# Shaping a nanobody against a Streptomyces inhibitor I9 domain

The target is an inhibitor I9 domain-containing protein from an unclassified Streptomyces, and the sequence here may cover just one domain of it.

Target sequence: MIRYVGQSAGAAAAAPADWPTYLITVRRGLDPGTVARSYGITPVHVYRHALNGFAAPLSPEQVTALQETPLVESVEEDGAASGAGATA

Starting binder, a 122-residue nanobody: QVQLVESGGGSVQPGESLRLSCQASGRLSYFLALAWYRQAPGKQRELVARILAGGATEYGDSAWGRFTISRDNTRNTVYLQMTSLNVEDTAVYYCNGERFDEDDLSTTVDYWGRGTQVTVSS

Backbone model:
């Protein structure tokens, strides 16, 4: 019998409402769902056609972890891609 | 070529501790999961502990509460800290790593070390 102990306990729980949604581009050819699962992430959407990746609300720790793995090509905050921001 | 090399096995008395190490020839960040398995003579190979890329851990019933898996990406090393060892822990311990198959990225493959012997006897 295998017992789960660790950080994946939050994988089934909804992310906090104020975590931004990110678009994660996974290295071409890799299954995006498999990558998300290995990081304890439940995606809100998985893309497998023109984009190979997933969208998910992420904590800052998850963003850092995904930016450091060679399995991920990019991590971009969804809706913040303008860069200029509408702060005015 | 990916290689996993275990070390730290040996002979100890019941109640003692050992720490096993597994060093990978490639970056640990390329693995989806890293694990320790063991096999005693005449028994099936069994999961001892697993750590996922994101840090979540799993333990087999025989290890729960006594053993701790951890990883150090800087040293490309995975550890198994074993405490309160007893004679039933005598086995060959194997390091295992799961990653995407470089020849078919839609699938995964397991890499196995050669194993390290742990013997617990009075």
């Amino acid at each position: 019998m295998i017992r789960y102990v660790g950080q994946s306990a939050g994988a089934a729980a909804a992310a906090p409402a104020d975590w931004p949604t990110y678009l994660i581009t996974v290295r071409r050819g890799l299954d995006p769902g498999t990558v998300a699962r290995s990081y304890g992430i439940t995606p809100v959407h998985v893309y497998r056609h023109a984009l190979n990746g997933f969208a998910a609300p992420l904590s800052p720790e998850q963003v850092t972890a995904l930016q450091e793995t060679p399995l991920v090509e990019s991590v971009e905050e969804d809706g913040a891609a303008s860069g200029a921001g509408a702060t005015a | 070529q990916v290689q996993l090399v275990e070390s730290g096995g040996g002979s100890v008395q019941p109640g003692e501790s050992l720490r096993l190490s597994c060093q990978a020839s490639g970056r640990l960040s390329y693995f989806l999961a890293l694990a320790w398995y063991r096999q005693a003579p005449g028994k099936q190979r069994e999961l001892v502990a697993r750590i996922l890329a994101g840090g979540a851990t799993e333990y087999g019933d025989s290890a729960w509460g006594r053993f701790t898996i951890s990883r150090d990406n800087t040293r490309n090393t995975v550890y198994l800290q074993m405490t309160s060892l007893n004679v039933e822990d005598t086995a060959v311990y194997y390091c295992n790593g799961e990653r995407f198959d470089e020849d078919d990225l839609s699938t995964t493959v397991d890499y196995w070390g050669r194993g390290t012997q742990v013997t617990v006897s009075s």

The site spans a target helix carrying Thr34, Val35, Ser38 and Tyr39, the loops around Leu30 and Pro70, and the N-terminal strand. Nanobody numbering is sequential along the chain. Every structure and outcome here comes from prediction, not measurement. Each mutant is compared with the reference, the best design up to that point.

## The binder loops around the target helix

Problem: Is S29T+L52T predicted to be the better binder?

Solution: Yes, it is predicted better, and becomes the reference. In CDR2, Leu52 only grazes target Ser38, whereas Thr52 hydrogen-bonds to its backbone. In CDR1, Thr29 brushes target Thr69, Pro70 and Leu71, as serine does. The new bond plausibly helps, but the swaps arrive together and the pose shifts, so neither earns sole credit.

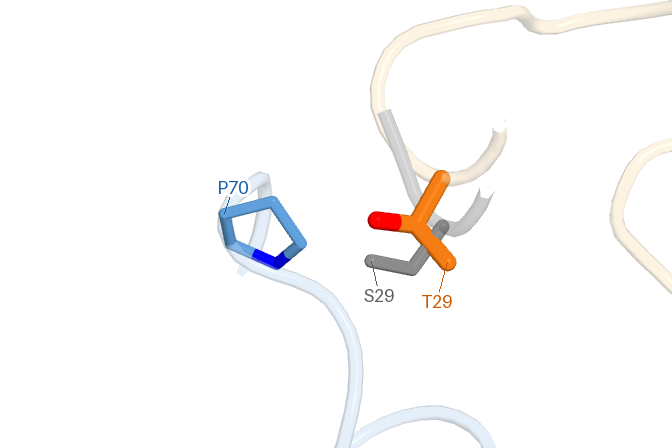
S29T near target Pro70, with the old side chain gray, the new one orange and target residues blue. In every panel, a dashed line is a polar contact in that particular model; only those that persist from model to model count as bonds in the text.

Problem: Would G55L+S106A tighten or loosen the predicted grip?

Solution: Loosen it greatly, leaving no reliable pose. Binder Gly55 has no stable target contact and Ser106, in CDR3, only skims target Gly29, so contacts explain little. Perhaps CDR2 needs glycine's flexibility to turn.

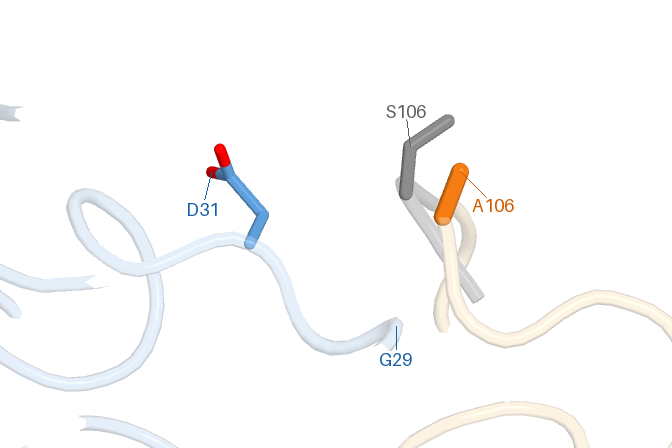
S106A beside target Gly29 and Asp31.

Problem: What is the predicted binding consequence of A53L+S106R?

Solution: Sharply reduced binding, with no dependable placement. In the reference, binder Ala53 nestles against target Ser38 and Tyr39 and shares a backbone hydrogen bond with Ser38. Leucine may be too bulky for so close an approach, though Arg106 could also contribute.

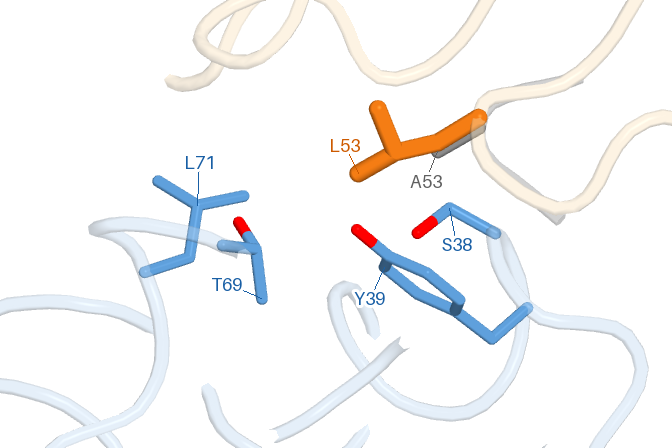
A53L overlaid on the reference pose, with target Ser38, Tyr39, Thr69 and Leu71.

## CDR3 and the Leu30 patch

Problem: Does G55W+F100R weaken the modelled hold on the target?

Solution: Yes, drastically, and the pose becomes uncertain. Binder Phe100 rests on target Leu30, Thr34, Val35 and Leu71, a largely greasy patch poorly suited to arginine's charge. Tryptophan may separately strain CDR2.

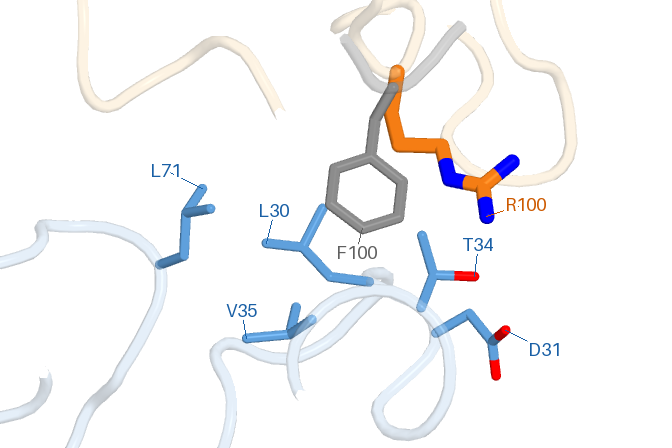
F100R superimposed on the reference pose, among target Leu30, Asp31, Thr34, Val35 and Leu71.

Problem: Is L105G expected to increase affinity?

Solution: Yes, an increase is expected, and this mutant becomes the reference. Binder Leu105 leans on target Gly29 and Leu30; with glycine, the pose shifts and the backbone hydrogen-bonds to that of target Asp31. Removing the side chain apparently lets the main chains meet, outweighing the lost packing.

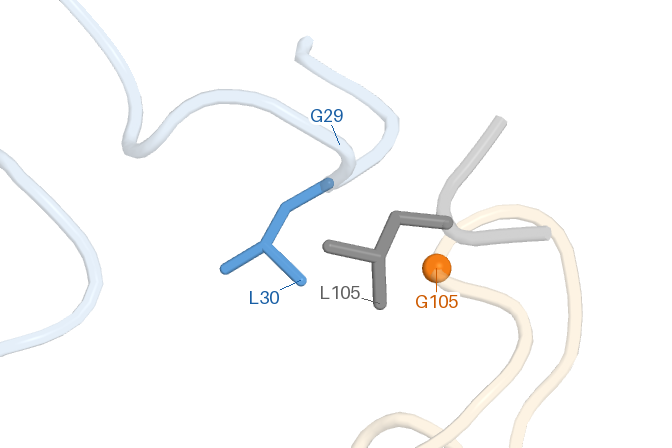
L105G next to target Gly29 and Leu30.

Problem: Does Y30R+G105F leave predicted affinity intact?

Solution: No, it drops steeply, and no convincing pose remains. Binder Tyr30 lies against target Pro70, a ring-on-ring contact that arginine may imitate poorly. Phe105 could also obstruct the backbone approach to target Asp31. Either swap might be responsible.

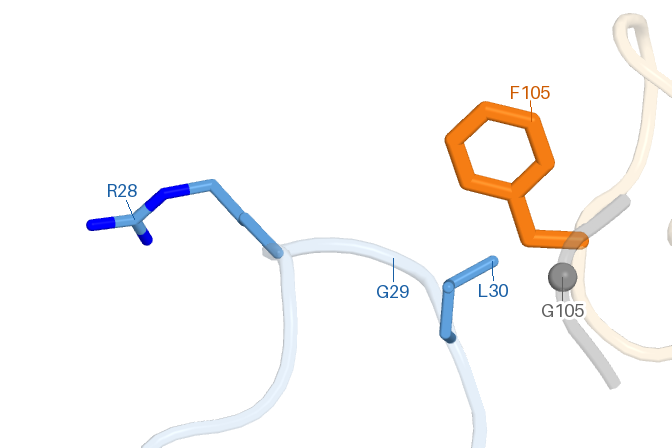
G105F beside target Arg28, Gly29 and Leu30.

## The strand edge and the helix flanks

Problem: Is T57V+Y59F predicted to bind better?

Solution: No, it is predicted comparable, so the reference stays. Both CDR2 swaps remove a hydroxyl. Binder residue 57 trades glancing contact with target Val5 and Gly6 for Tyr4, while residue 59 goes from packing against Val5 to skimming Ile2, Arg3 and Tyr4. This edge seems forgiving.

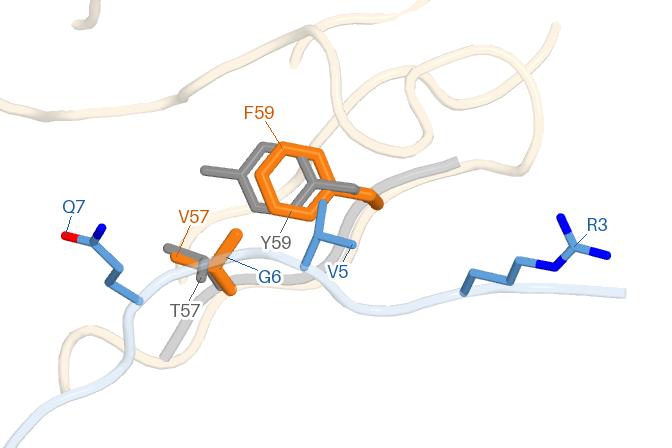
T57V+Y59F along target Arg3, Val5, Gly6 and Gln7.

Problem: Would L32F+T52N tighten or loosen the modelled grip?

Solution: Loosen it severely, with no trustworthy pose. Binder Leu32, in CDR1, fits against target Thr34 and Ser38, where a rigid ring may be too large. Asparagine can hydrogen-bond, but its different reach may miss the Ser38 backbone that Thr52 finds.

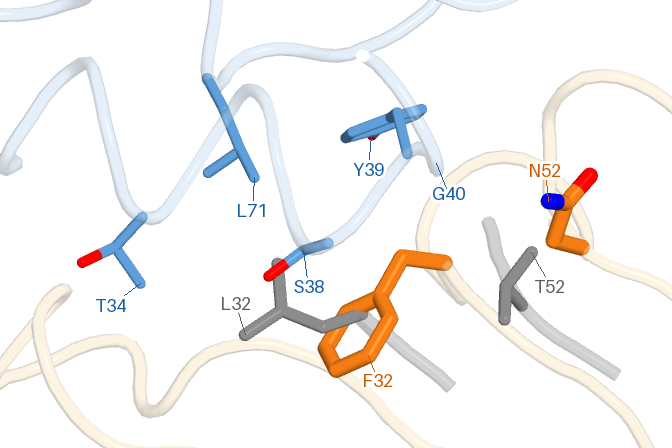
L32F+T52N with target Thr34, Ser38, Tyr39, Gly40 and Leu71.

Problem: What does S106D do to predicted binding?

Solution: It reduces binding. Binder Ser106 lightly touches target Gly29 and Asp31, and aspartate puts a negative charge close to that same Asp31. Repulsion is the likely cost.

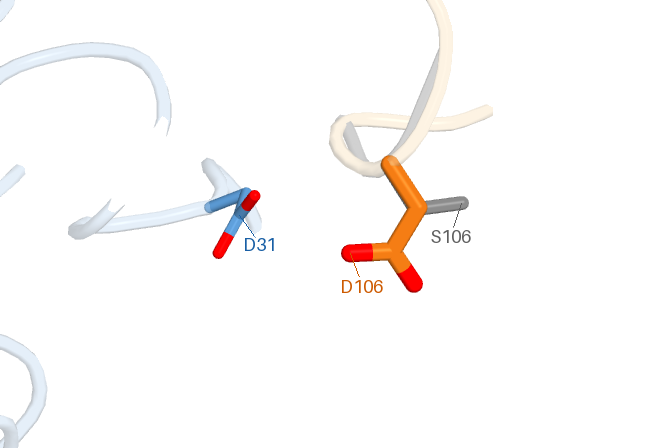
S106D near target Asp31.

Problem: Does R27P+Y59V weaken the predicted hold?

Solution: No, the hold is about the same, and the reference stays. Binder Arg27 loses its hydrogen bond to the backbone of target Glu68, and Val59 gives up tyrosine's packing on target Val5. Neither new residue keeps a stable contact, suggesting that both interactions are dispensable.

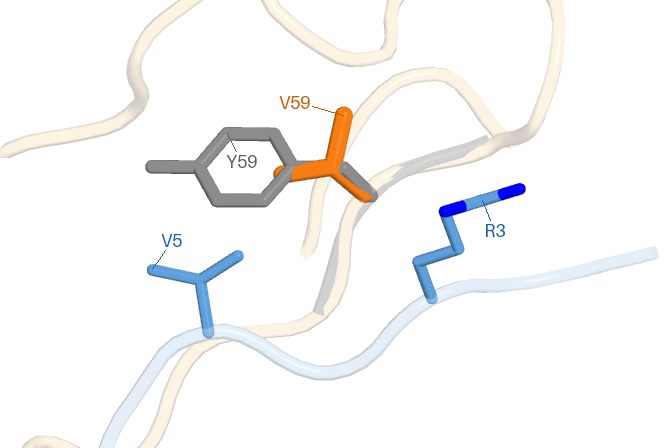
Y59V opposite target Arg3 and Val5.

## CDR2 and the Phe100 seat

Problem: Is G54S+F100Y expected to raise affinity?

Solution: No, a large decrease is expected, without a credible pose. Binder Gly54 shares a backbone hydrogen bond with target Ser38, which an added side chain could disturb. Tyr100 keeps the ring but brings a hydroxyl to the nonpolar patch around target Val35 and Leu71. These small changes cannot be separated here.

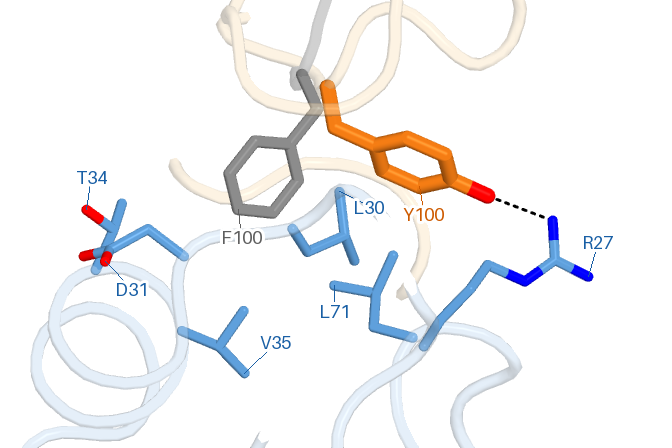
F100Y among target Arg27, Leu30, Asp31, Thr34, Val35 and Leu71.

Problem: Does T57R leave predicted affinity intact?

Solution: Yes, essentially, and the reference stays. Binder Thr57 only brushes target Val5 and Gly6, and arginine finds no lasting partner. Its charge can probably remain in solvent at little cost.

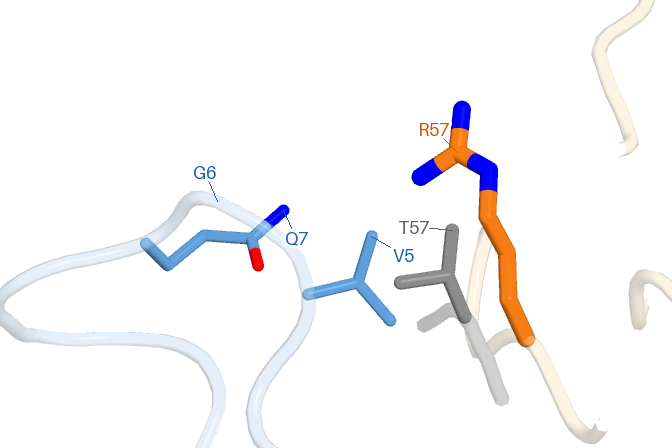
T57R near target Val5, Gly6 and Gln7.

Problem: Is A56S+F100R predicted to be the stronger binder?

Solution: No, it is predicted far weaker, with no settled pose. Binder Ala56 merely grazes target Gln7, while Phe100 covers the Leu30 patch. Arg100 has now fared badly with two different partner swaps, making it the likelier cause.

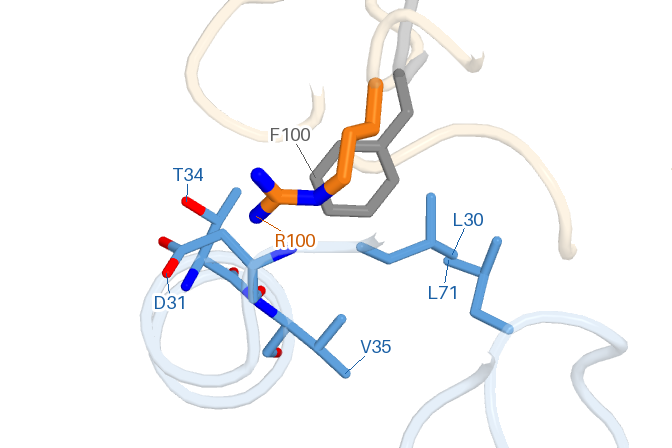
F100R laid over the reference pose, with target Leu30, Asp31, Thr34, Val35 and Leu71.

## CDR1 and the helix face

Problem: Would Y30F+R99A tighten or loosen the predicted grip?

Solution: Tighten it, and this mutant becomes the reference. Binder Tyr30 packs against target Pro70, whereas Phe30 only skims Pro70 and Leu71. Neither arginine nor alanine at CDR3 position 99 makes stable target contact. The contacts do not explain the gain, and either swap could supply it.

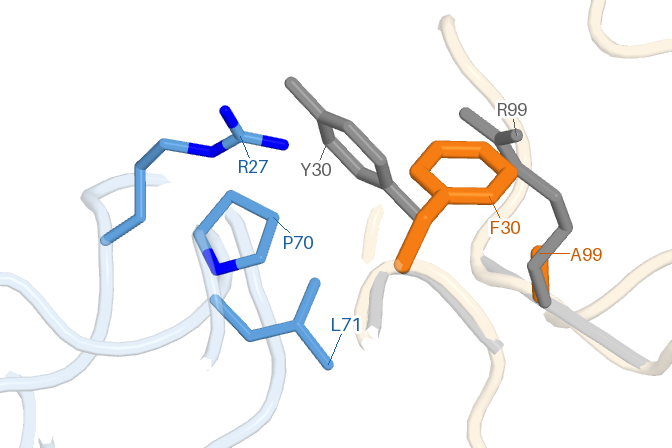
Y30F+R99A with target Arg27, Pro70 and Leu71.

Problem: What is the modelled binding consequence of L32V?

Solution: Greatly reduced binding. Binder Leu32 spans target Thr34 and Ser38, but the shorter valine packs only against Ser38. This lone swap suggests that leucine's reach across the helix matters.

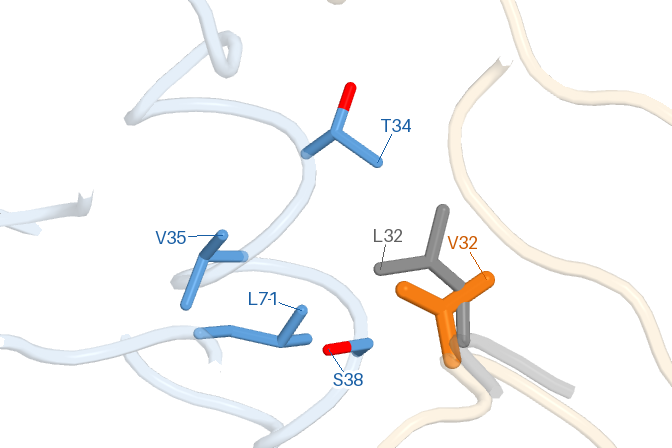
L32V facing target Thr34, Val35, Ser38 and Leu71.

Problem: Does A56E+S106T reduce the predicted hold?

Solution: Yes, it does. Binder Glu56 extends alanine's faint contact with target Gln7 to Ser8 and Gly40, while Thr106 skims Gly29 and Asp31 as serine does. Elsewhere, binder Phe30 gains packing on target Tyr39, Pro70 and Leu71, but binder Thr29 loses its packing on Glu68 and its hydrogen bonds to Glu68 and Thr69. That trade may be unfavorable, though which swap drives it is unclear.

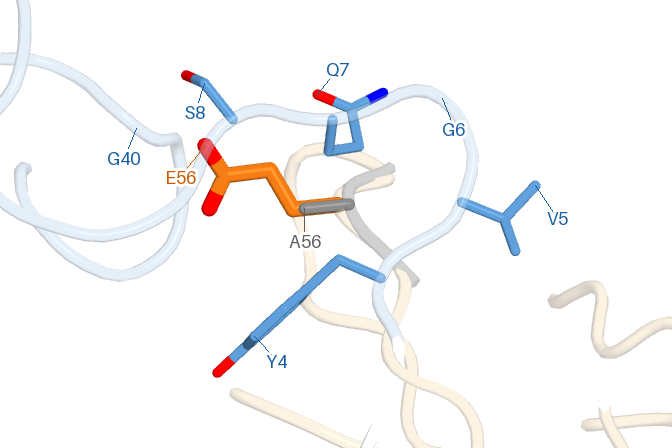
A56E near target Tyr4, Val5, Gly6, Gln7, Ser8 and Gly40.

Problem: Is F100T expected to increase affinity?

Solution: No, a steep decrease is expected, and the pose is no longer reliable. Binder Phe100 covers target Leu30, Asp31, Thr34, Val35 and Leu71. Small, polar threonine probably cannot fill that space, and here no second swap shares the blame.

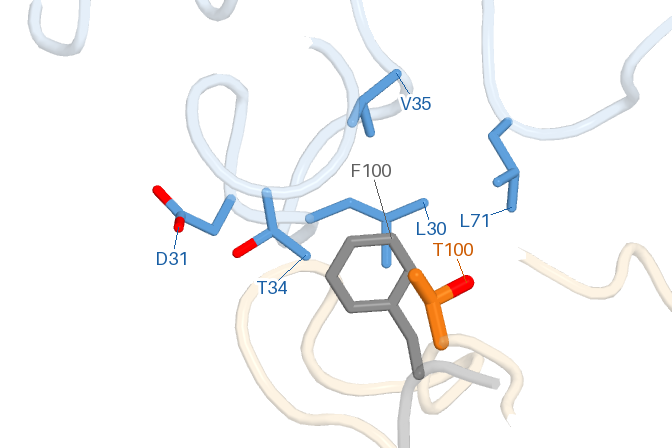
F100T overlaid on the reference pose, with target Leu30, Asp31, Thr34, Val35 and Leu71.

Problem: Does L32G+Y59F preserve predicted affinity?

Solution: No, it plummets, with no dependable pose. Glycine removes the binder side chain that packs against target Thr34 and Ser38. Binder Tyr59 only grazes target Ile2 and Arg3, and Phe59 is tolerated in an earlier mutant, so suspicion falls on Gly32.

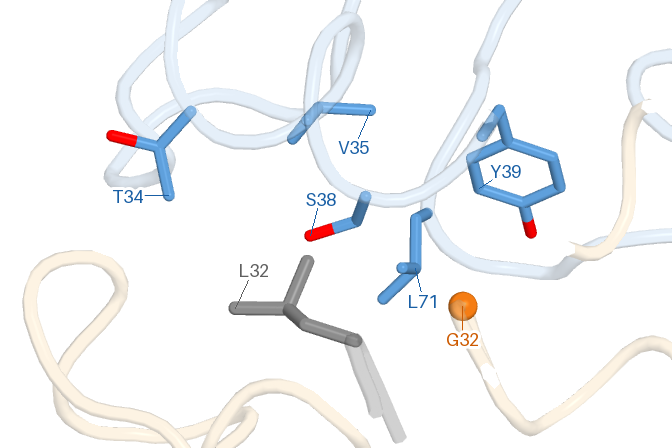
L32G opposite target Thr34, Val35, Ser38, Tyr39 and Leu71.

## What the target wants

The best design carries S29T+Y30F+L52T+R99A+L105G. It is predicted to bind far better than the starting nanobody, with a confidently modelled interface.

Final sequence: QVQLVESGGGSVQPGESLRLSCQASGRLTFFLALAWYRQAPGKQRELVARITAGGATEYGDSAWGRFTISRDNTRNTVYLQMTSLNVEDTAVYYCNGEAFDEDDGSTTVDYWGRGTQVTVSS

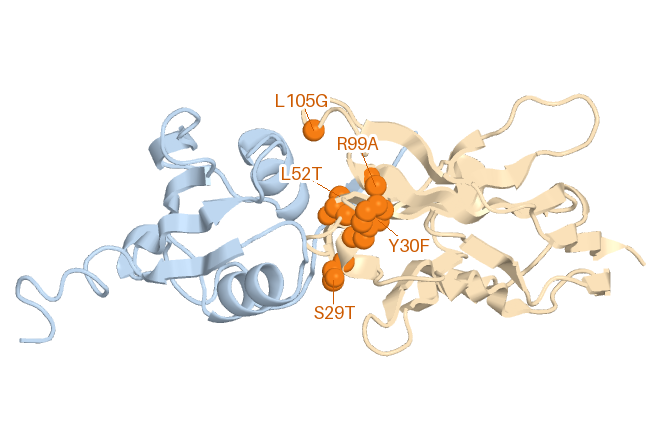
The final complex, with the target pale blue, the binder pale orange and side chains that differ from the start as orange spheres.

The predictions favor two hydrophobic anchors on the binder: Phe100 over the patch formed by target Leu30, Thr34, Val35 and Leu71, and Leu32 across target Thr34 and Ser38. Single swaps to smaller residues are very costly at both, and every other replacement there, though paired with a second swap, also fares badly.

Around these anchors, they favor small residues that let backbones meet: binder Ala53 and Gly54 at target Ser38, and Gly105 at target Asp31. In the final model, binder Thr29 hydrogen-bonds to target Glu68 and Thr69, while framework Asp61 bonds to the backbone of target Met1 and Ile2. Thr29, Thr52, Phe30 and Ala99 are worth keeping, although each arrives in a pair and the Thr52 hydrogen bond is not among the final model's main contacts.

Binder positions 27, 57 and 59 tolerate the swaps tried. The predictions argue against shrinking either anchor, placing charge at binder position 100, or putting an acid at 106 beside target Asp31. More tentatively, they discourage extra bulk at binder positions 53 to 55 and 105.